The target is the DNA-binding transcriptional regulator YhcF (GntR family) from Bacillaceae.

Target sequence: MTPSFNDDQTIYRQIAHGIENQILGHVFNAEDKLPSLREQALELEVNINTITKSYNVLLDEELIEKRRGLGFFVTSTAYQAILSKRRRQFFETVVPRIKKDMSLLQIETEELVKALIHEQEK

Starting nanobody, numbered sequentially along its chain: QVQLVESGGGLVQPGGSLRLSCAASGISDGFFRAGWYRQAPGKQRELVARSSEFGPPKYADSVKGRFTISRDNDKSTVYLQMNSLKPEDTAVYYCNIDRLEVDPEDIADSWGQGTQVTVSS

Predicted structure:
């Protein structure tokens, strides 16, 4: 299944975000080796420059590190850094966006809570 | 082949300024990571400044507020502006350019020959 990309972010940021999700979800753990740039470009069907940008995002945030001659590895601090960043982003950006939409759609807080704890919609 | 030419070093009095340049040739396209390192006699090479494409630059604590890394992508040139120089800044300064390996066995980082910076009264 081809990864789903949207218009809100550049493709390379969406790829970096996806790798962060894999770290949060324990698909990749500290000290695990990531696919090479070539392998990732083939797997995701994007050009190599896009993957290079994605890995540079992760390198700049110290979520991965390059080990010369060996490739790219998840850092020991990556999980907690991503978790902290994503929690901050959730409360500072996502929640206000939800509140705005709730106001526009006339959704009461109680309706949202009920929907969040309801598990049967499948 | 990537070739790096560093320039701008020299002798300067304490409190003075120098601007180092690192011109890279042989890079046809793509992104590269750039940094400045230094090595004083009898000491290990240490990171001074590293550029970031998607965030702020990183600096060694000893140079924060005094040194600024910058780059001109059109000219493939990396700069280090060094202000308020101190005798302890005396070292050989090296430019490092890294193009990130497509395959892990391909070594894609390059180092310059170094430029001497001497800060003395």
């Amino acid at each position: 299944m081809t990864p789903s990309f949207n218009d809100d972010q550049t493709i390379y940021r969406q790829i970096a975000h996806g790798i962060e999700n894999q770290i949060l979800g324990h698909v990749f753990n500290a000290e695990d080796k990531l696919p090479s740039l070539r392998e990732q470009a083939l797997e995701l069907e994007v050009n190599i420059n896009t993957i290079t940008k994605s890995y540079n995002v992760l390198l700049d945030e110290e979520l991965i590190e390059k080990r010369r001659g060996l490739g790219f590895f998840v850092t020991s601090t990556a999980y907690q850094a991503i978790l902290s960043k994503r929690r901050r982003q959730f409360f500072e950006t996502v929640v206000p966006r939800i509140k705005k939409d709730m106001s526009l759609l006339q959704i009461e807080t109680e309706e949202l809570v009920k929907a969040l704890i309801h598990e049967q919609e499948k | 082949q990537v070739q790096l030419v560093e320039s701008g070093g020299g002798l300067v009095q304490p409190g003075g300024s120098l601007r180092l340049s690192c011109a890279a040739s042989g890079i046809s396209d793509g992104f590269f990571r750039a940094g400045w390192y230094r090595q004083a006699p009898g000491k290990q090479r240490e990171l001074v400044a590293r550029s970031s494409e998607f965030g702020p630059p990183k600096y060694a604590d000893s140079v924060k507020g005094r040194f600024t890394i910058s780059r001109d992508n059109d000219k493939s040139t990396v700069y280090l502006q060094m202000n308020s120089l101190k005798p302890e800044d005396t070292a050989v300064y090296y430019c490092n350019i890294d193009r990130l390996e497509v395959d892990p066995e391909d070594i894609a980082d390059s180092w310059g020959q170094g430029t001497q910076v001497t800060v003395s009264s």

All structures and binding effects described here are computed, not measured.

## Variant 1: positions 54 and 100

With F to T at position 54 and L to P at position 100, the nanobody's predicted grip loosens sharply. Originally, its F54 in CDR2 rests against target Y12, N56 and V57, and its L100 in CDR3 against target L59 and F72. The variant cannot be placed reliably. Lost packing or a proline-distorted loop could be responsible, but the substitutions cannot be judged separately.

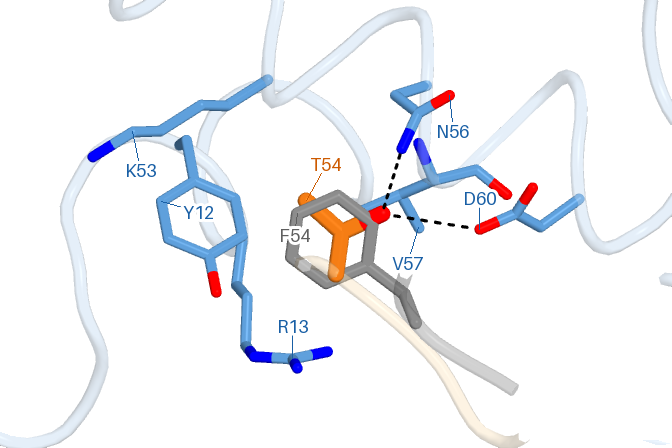
F to T at position 54 near target Y12, N56, V57 and D60, with the old side chain gray, the new one orange and target residues blue. Here and below, any dashes link polar atoms that lie close in one sampled model; some don't hold up in repeat predictions, and the text doesn't count them.

## Variant 2: positions 104 and 106

The predicted effect of P to Q at position 104 with D to E at position 106 is beneficial, and both are carried forward. Position 104 gives up its contact with target L70. Position 106, previously without a steady partner, now forms a salt bridge with target K66, lies against R68 and hydrogen-bonds to the G69 backbone.

Glutamate's extra carbon plausibly supplies the reach, but the whole pose also shifts. Binder S52 gains a hydrogen bond to target D60 and binder L100 meets target L37 and T52, while binder R33 and D98 lose salt bridges. Neither substitution can take sole credit.

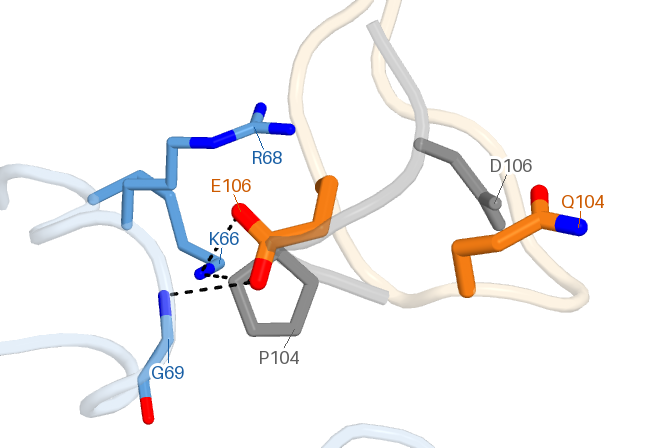
P to Q at position 104 and D to E at position 106 near target K66, R68 and G69, with the old binder superimposed on the new pose.

## Variant 3: position 106

The model suggests that E to T at position 106 leaves affinity far lower than in the best design so far. No dependable pose emerges. Short, uncharged threonine probably cannot replace glutamate's links to target K66 and G69.

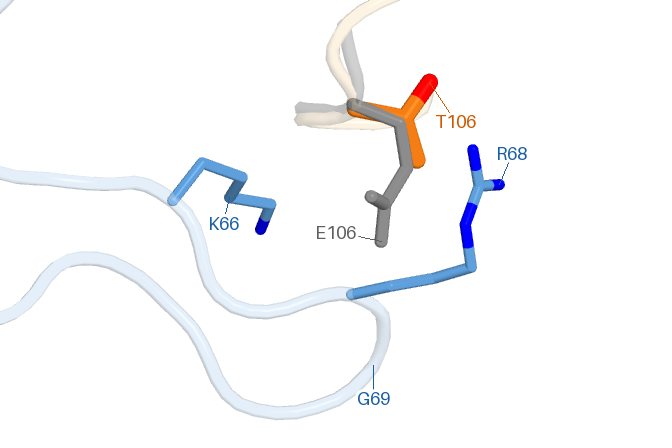
E to T at position 106 near target K66, R68 and G69.

## Variant 4: position 103

When D to E at position 103 enters the best design so far, predicted binding improves, and the substitution is kept. The backbone hydrogen bond to target R38 survives, while the salt bridge to it disappears. These contacts do not explain the gain.

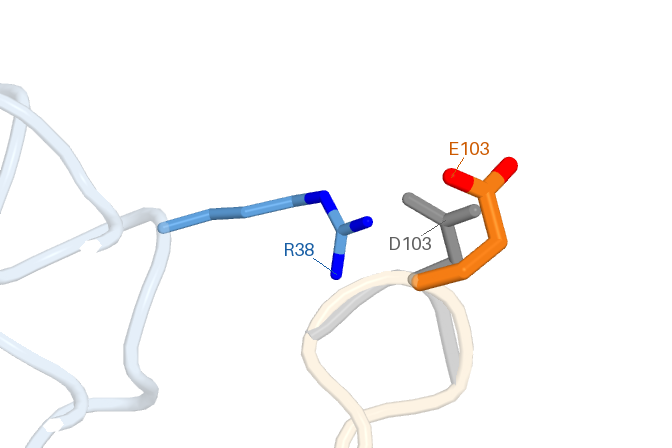
D to E at position 103 beside target R38.

## Variant 5: positions 54 and 100

With F to I at position 54 and L to W at position 100, modelled binding deteriorates greatly. Isoleucine still touches target Y12 and V57 but loses N56 and D60. Tryptophan retains leucine's partners and adds target Y55, N56 and L59, hydrogen-bonding to N56 as binder R33 stops doing so. Either substitution could be at fault, and a larger footprint at one position clearly guarantees nothing overall.

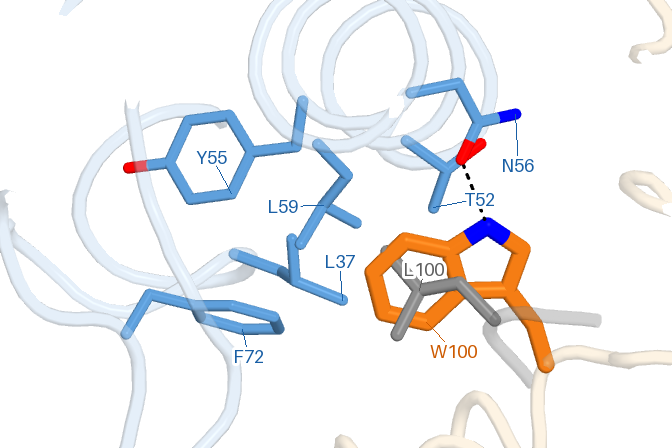
L to W at position 100 among target L37, T52, Y55, N56, L59 and F72.

## Variant 6: position 52

With S to R at position 52, the predicted grip neither tightens nor loosens appreciably, so serine stays. Its hydrogen bond to target D60 gives way to packing against that residue, apparently an even trade. Despite the opposite charges, no salt bridge appears.

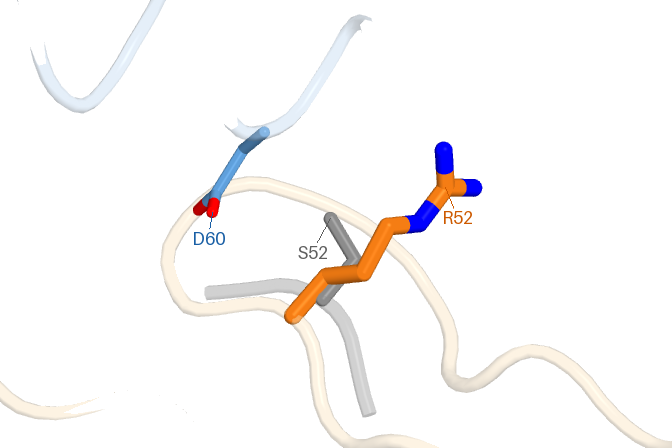
S to R at position 52 beside target D60.

## Variant 7: positions 103 and 106

The expected effect of E to Q at both positions 103 and 106 is severely detrimental. The complex is no longer modelled with confidence. Glutamine keeps glutamate's length but not its charge, so losing the salt bridge from binder 106 to target K66 is a likely cause. Neutralizing position 103, near target R38, may also contribute.

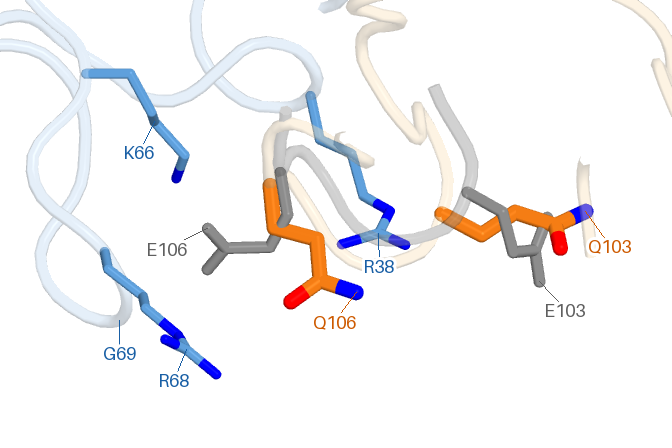
E to Q at positions 103 and 106 near target R38, K66, R68 and G69.

## Variant 8: position 102

The model suggests that V to P at position 102 leaves affinity about where it was, and valine is retained. Proline keeps contact with target I48 but loses T52 and the backbone hydrogen bond to R38. A new contact between binder F31 and target Y12 may compensate.

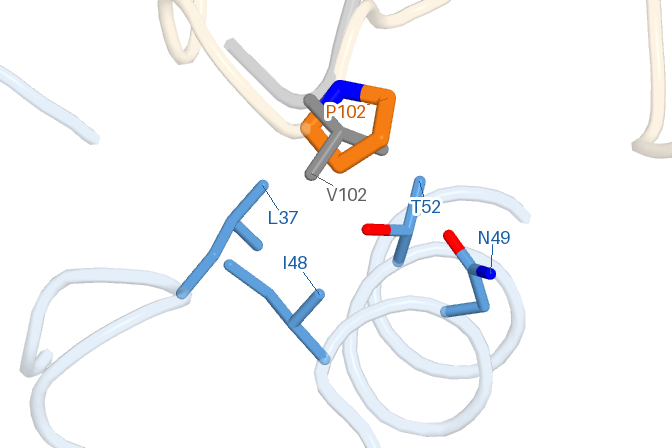
V to P at position 102 near target L37, I48, N49 and T52.

## Variant 9: position 31

When F to Q at position 31 is introduced, predicted binding is essentially unchanged, and phenylalanine stays. Glutamine still meets target K53 but not N56, while binder F54 trades target D60 for K53. The aromatic ring at 31 seems dispensable.

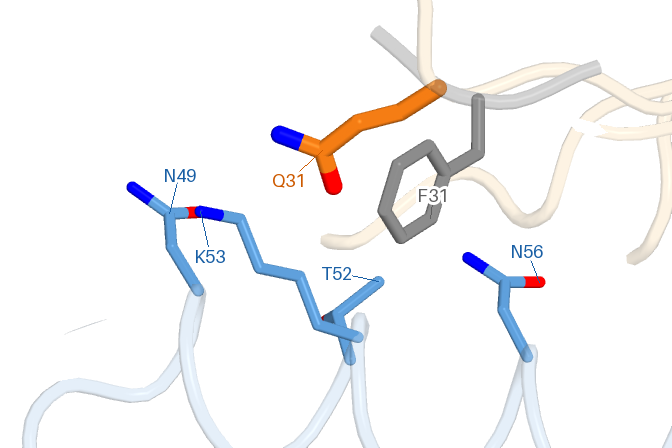
F to Q at position 31 near target N49, T52, K53 and N56.

## Variant 10: position 105

For E to D at position 105, computed binding deteriorates steeply relative to the best design so far. There, binder E105 nestles against target S36 and L37, hydrogen-bonds to the L37 and R38 backbones and forms a salt bridge with R38, while its own backbone bonds to target K66. Aspartate yields no trustworthy pose. Since the charge is the same, this network probably depends on reach.

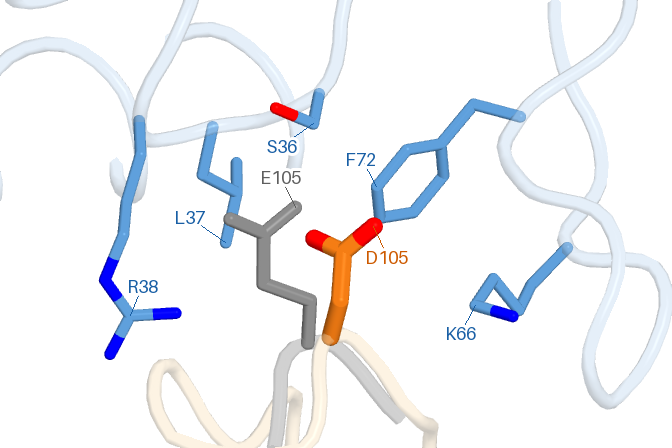
E to D at position 105 near target S36, L37, R38 and K66.

## Variant 11: position 107

With I to E at position 107, the predicted grip loosens drastically. Isoleucine lies against target K66, whereas the variant has no reliable placement. An acid beside lysine may look attractive, but lysine also has a hydrocarbon stem, which may be what this position needs to meet.

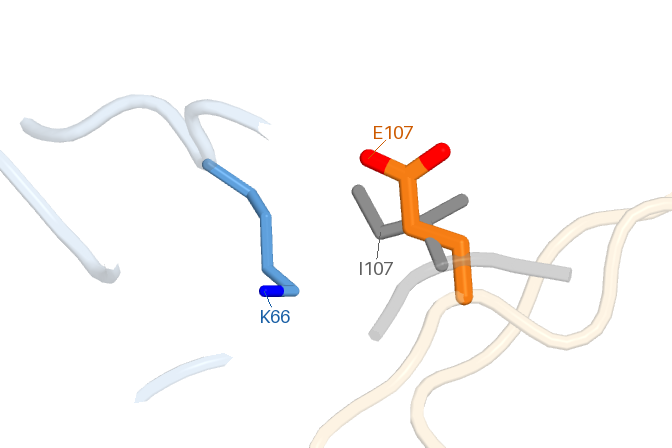
I to E at position 107 beside target K66.

## Variant 12: position 107

The predicted effect of I to V at position 107 is strongly detrimental. Valine, just one carbon smaller, still touches target K66, so the contacts leave this large loss unexplained.

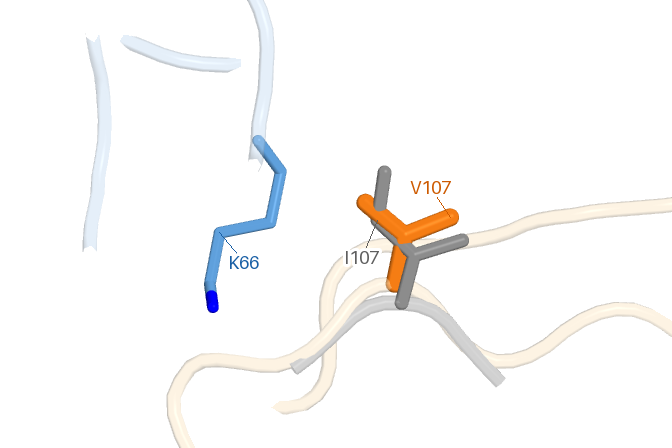
I to V at position 107 beside target K66.

## Variant 13: positions 100 and 107

The model suggests that L to F at position 100 with I to L at position 107 leaves affinity much lower. Beforehand, binder L100 fits against target L37, T52 and F72, and binder I107 against target K66; afterwards, the pose is uncertain. Both positions remain hydrophobic, which points to shape mattering at one or both.

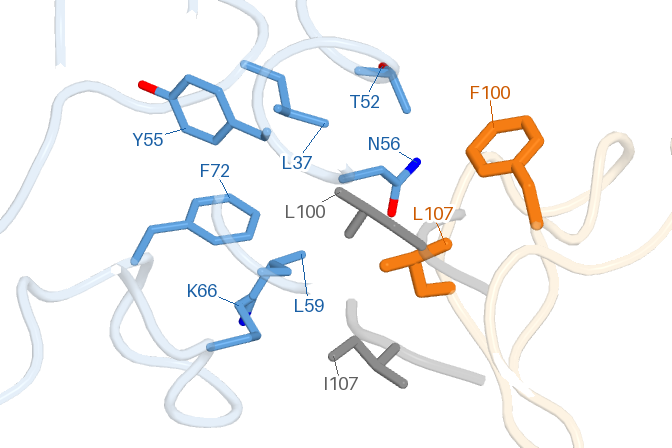
L to F at position 100 and I to L at position 107, overlaid on the earlier pose near target L37, T52, K66 and F72.

## Variant 14: positions 31 and 105

When F to Q at position 31 and E to L at position 105 are introduced together, predicted binding is greatly weakened. No convincing pose remains. Because the first substitution is neutral alone, suspicion falls on leucine, whose side chain cannot make glutamate's polar bonds to target L37 and R38.

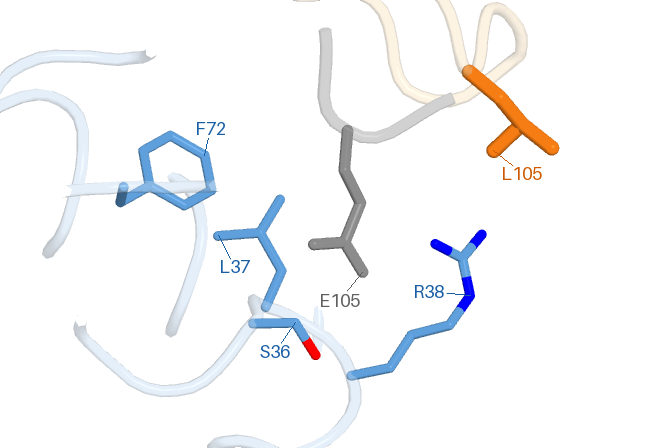
E to L at position 105, overlaid on the earlier pose near target S36, L37, R38 and F72.

## Variant 15: position 103

For E to W at position 103, modelled binding deteriorates relative to the best design so far. Position 103 keeps its backbone hydrogen bond to target R38, but binder V102 loses its own. The bulky ring may disturb the loop, or the lost charge may matter; that bond alone is a doubtful explanation, since proline at 102 sheds it without penalty.

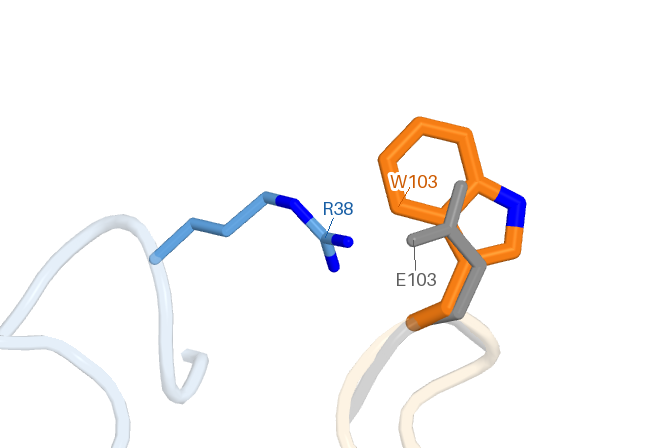
E to W at position 103 beside target R38.

## Variant 16: position 55

With G to T at position 55, the predicted grip tightens, and threonine is kept. Glycine only grazes target D60, whereas threonine settles against both D60 and E61 on a target helix. The added packing apparently outweighs the loss of binder S52's hydrogen bond to target D60.

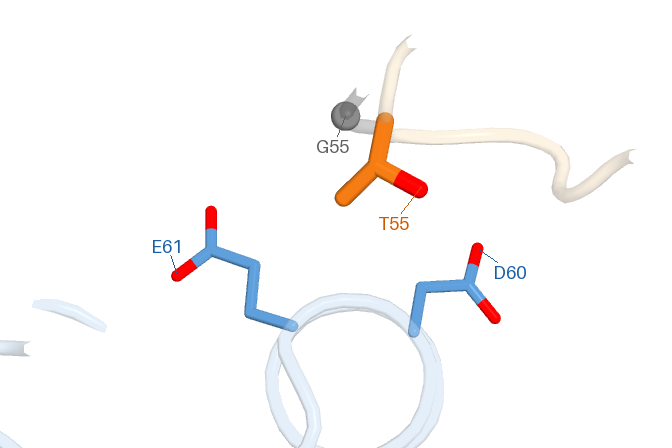
G to T at position 55 beside target D60 and E61.

## What the predictions favor

Variant 16 is the best design overall, predicted to bind far better than the start, with moderate confidence in its modelled interface. It carries G to T at position 55, D to E at positions 103 and 106, and P to Q at position 104.

Final sequence: QVQLVESGGGLVQPGGSLRLSCAASGISDGFFRAGWYRQAPGKQRELVARSSEFTPPKYADSVKGRFTISRDNDKSTVYLQMNSLKPEDTAVYYCNIDRLEVEQEEIADSWGQGTQVTVSS

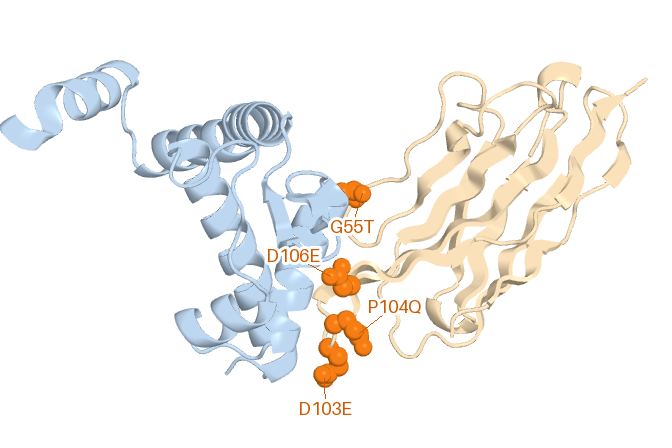
The final complex, with the target pale blue, the binder pale orange and side chains that differ from the start as orange spheres.

In CDR3, the predictions favor long acidic side chains: glutamate at 105 for target L37 and R38, at 106 for target K66 and G69, and at 103 near target R38. Around them, they favor leucine at 100 against target L37, T52 and F72, and isoleucine at 107 against target K66. In CDR2, they favor phenylalanine at 54 against target Y12, N56 and V57, and threonine at 55 against target D60 and E61. The evidence for 54 and 100 comes only from paired substitutions.

Binder R33 and K58 add salt bridges to target D60 and E62 but are untested, while positions 31, 52 and 102 each tolerate the one alternative tried. The predictions argue against shortening or neutralizing the glutamates at 105 and 106, placing tryptophan at 103, or replacing isoleucine at 107, even with something as similar as valine.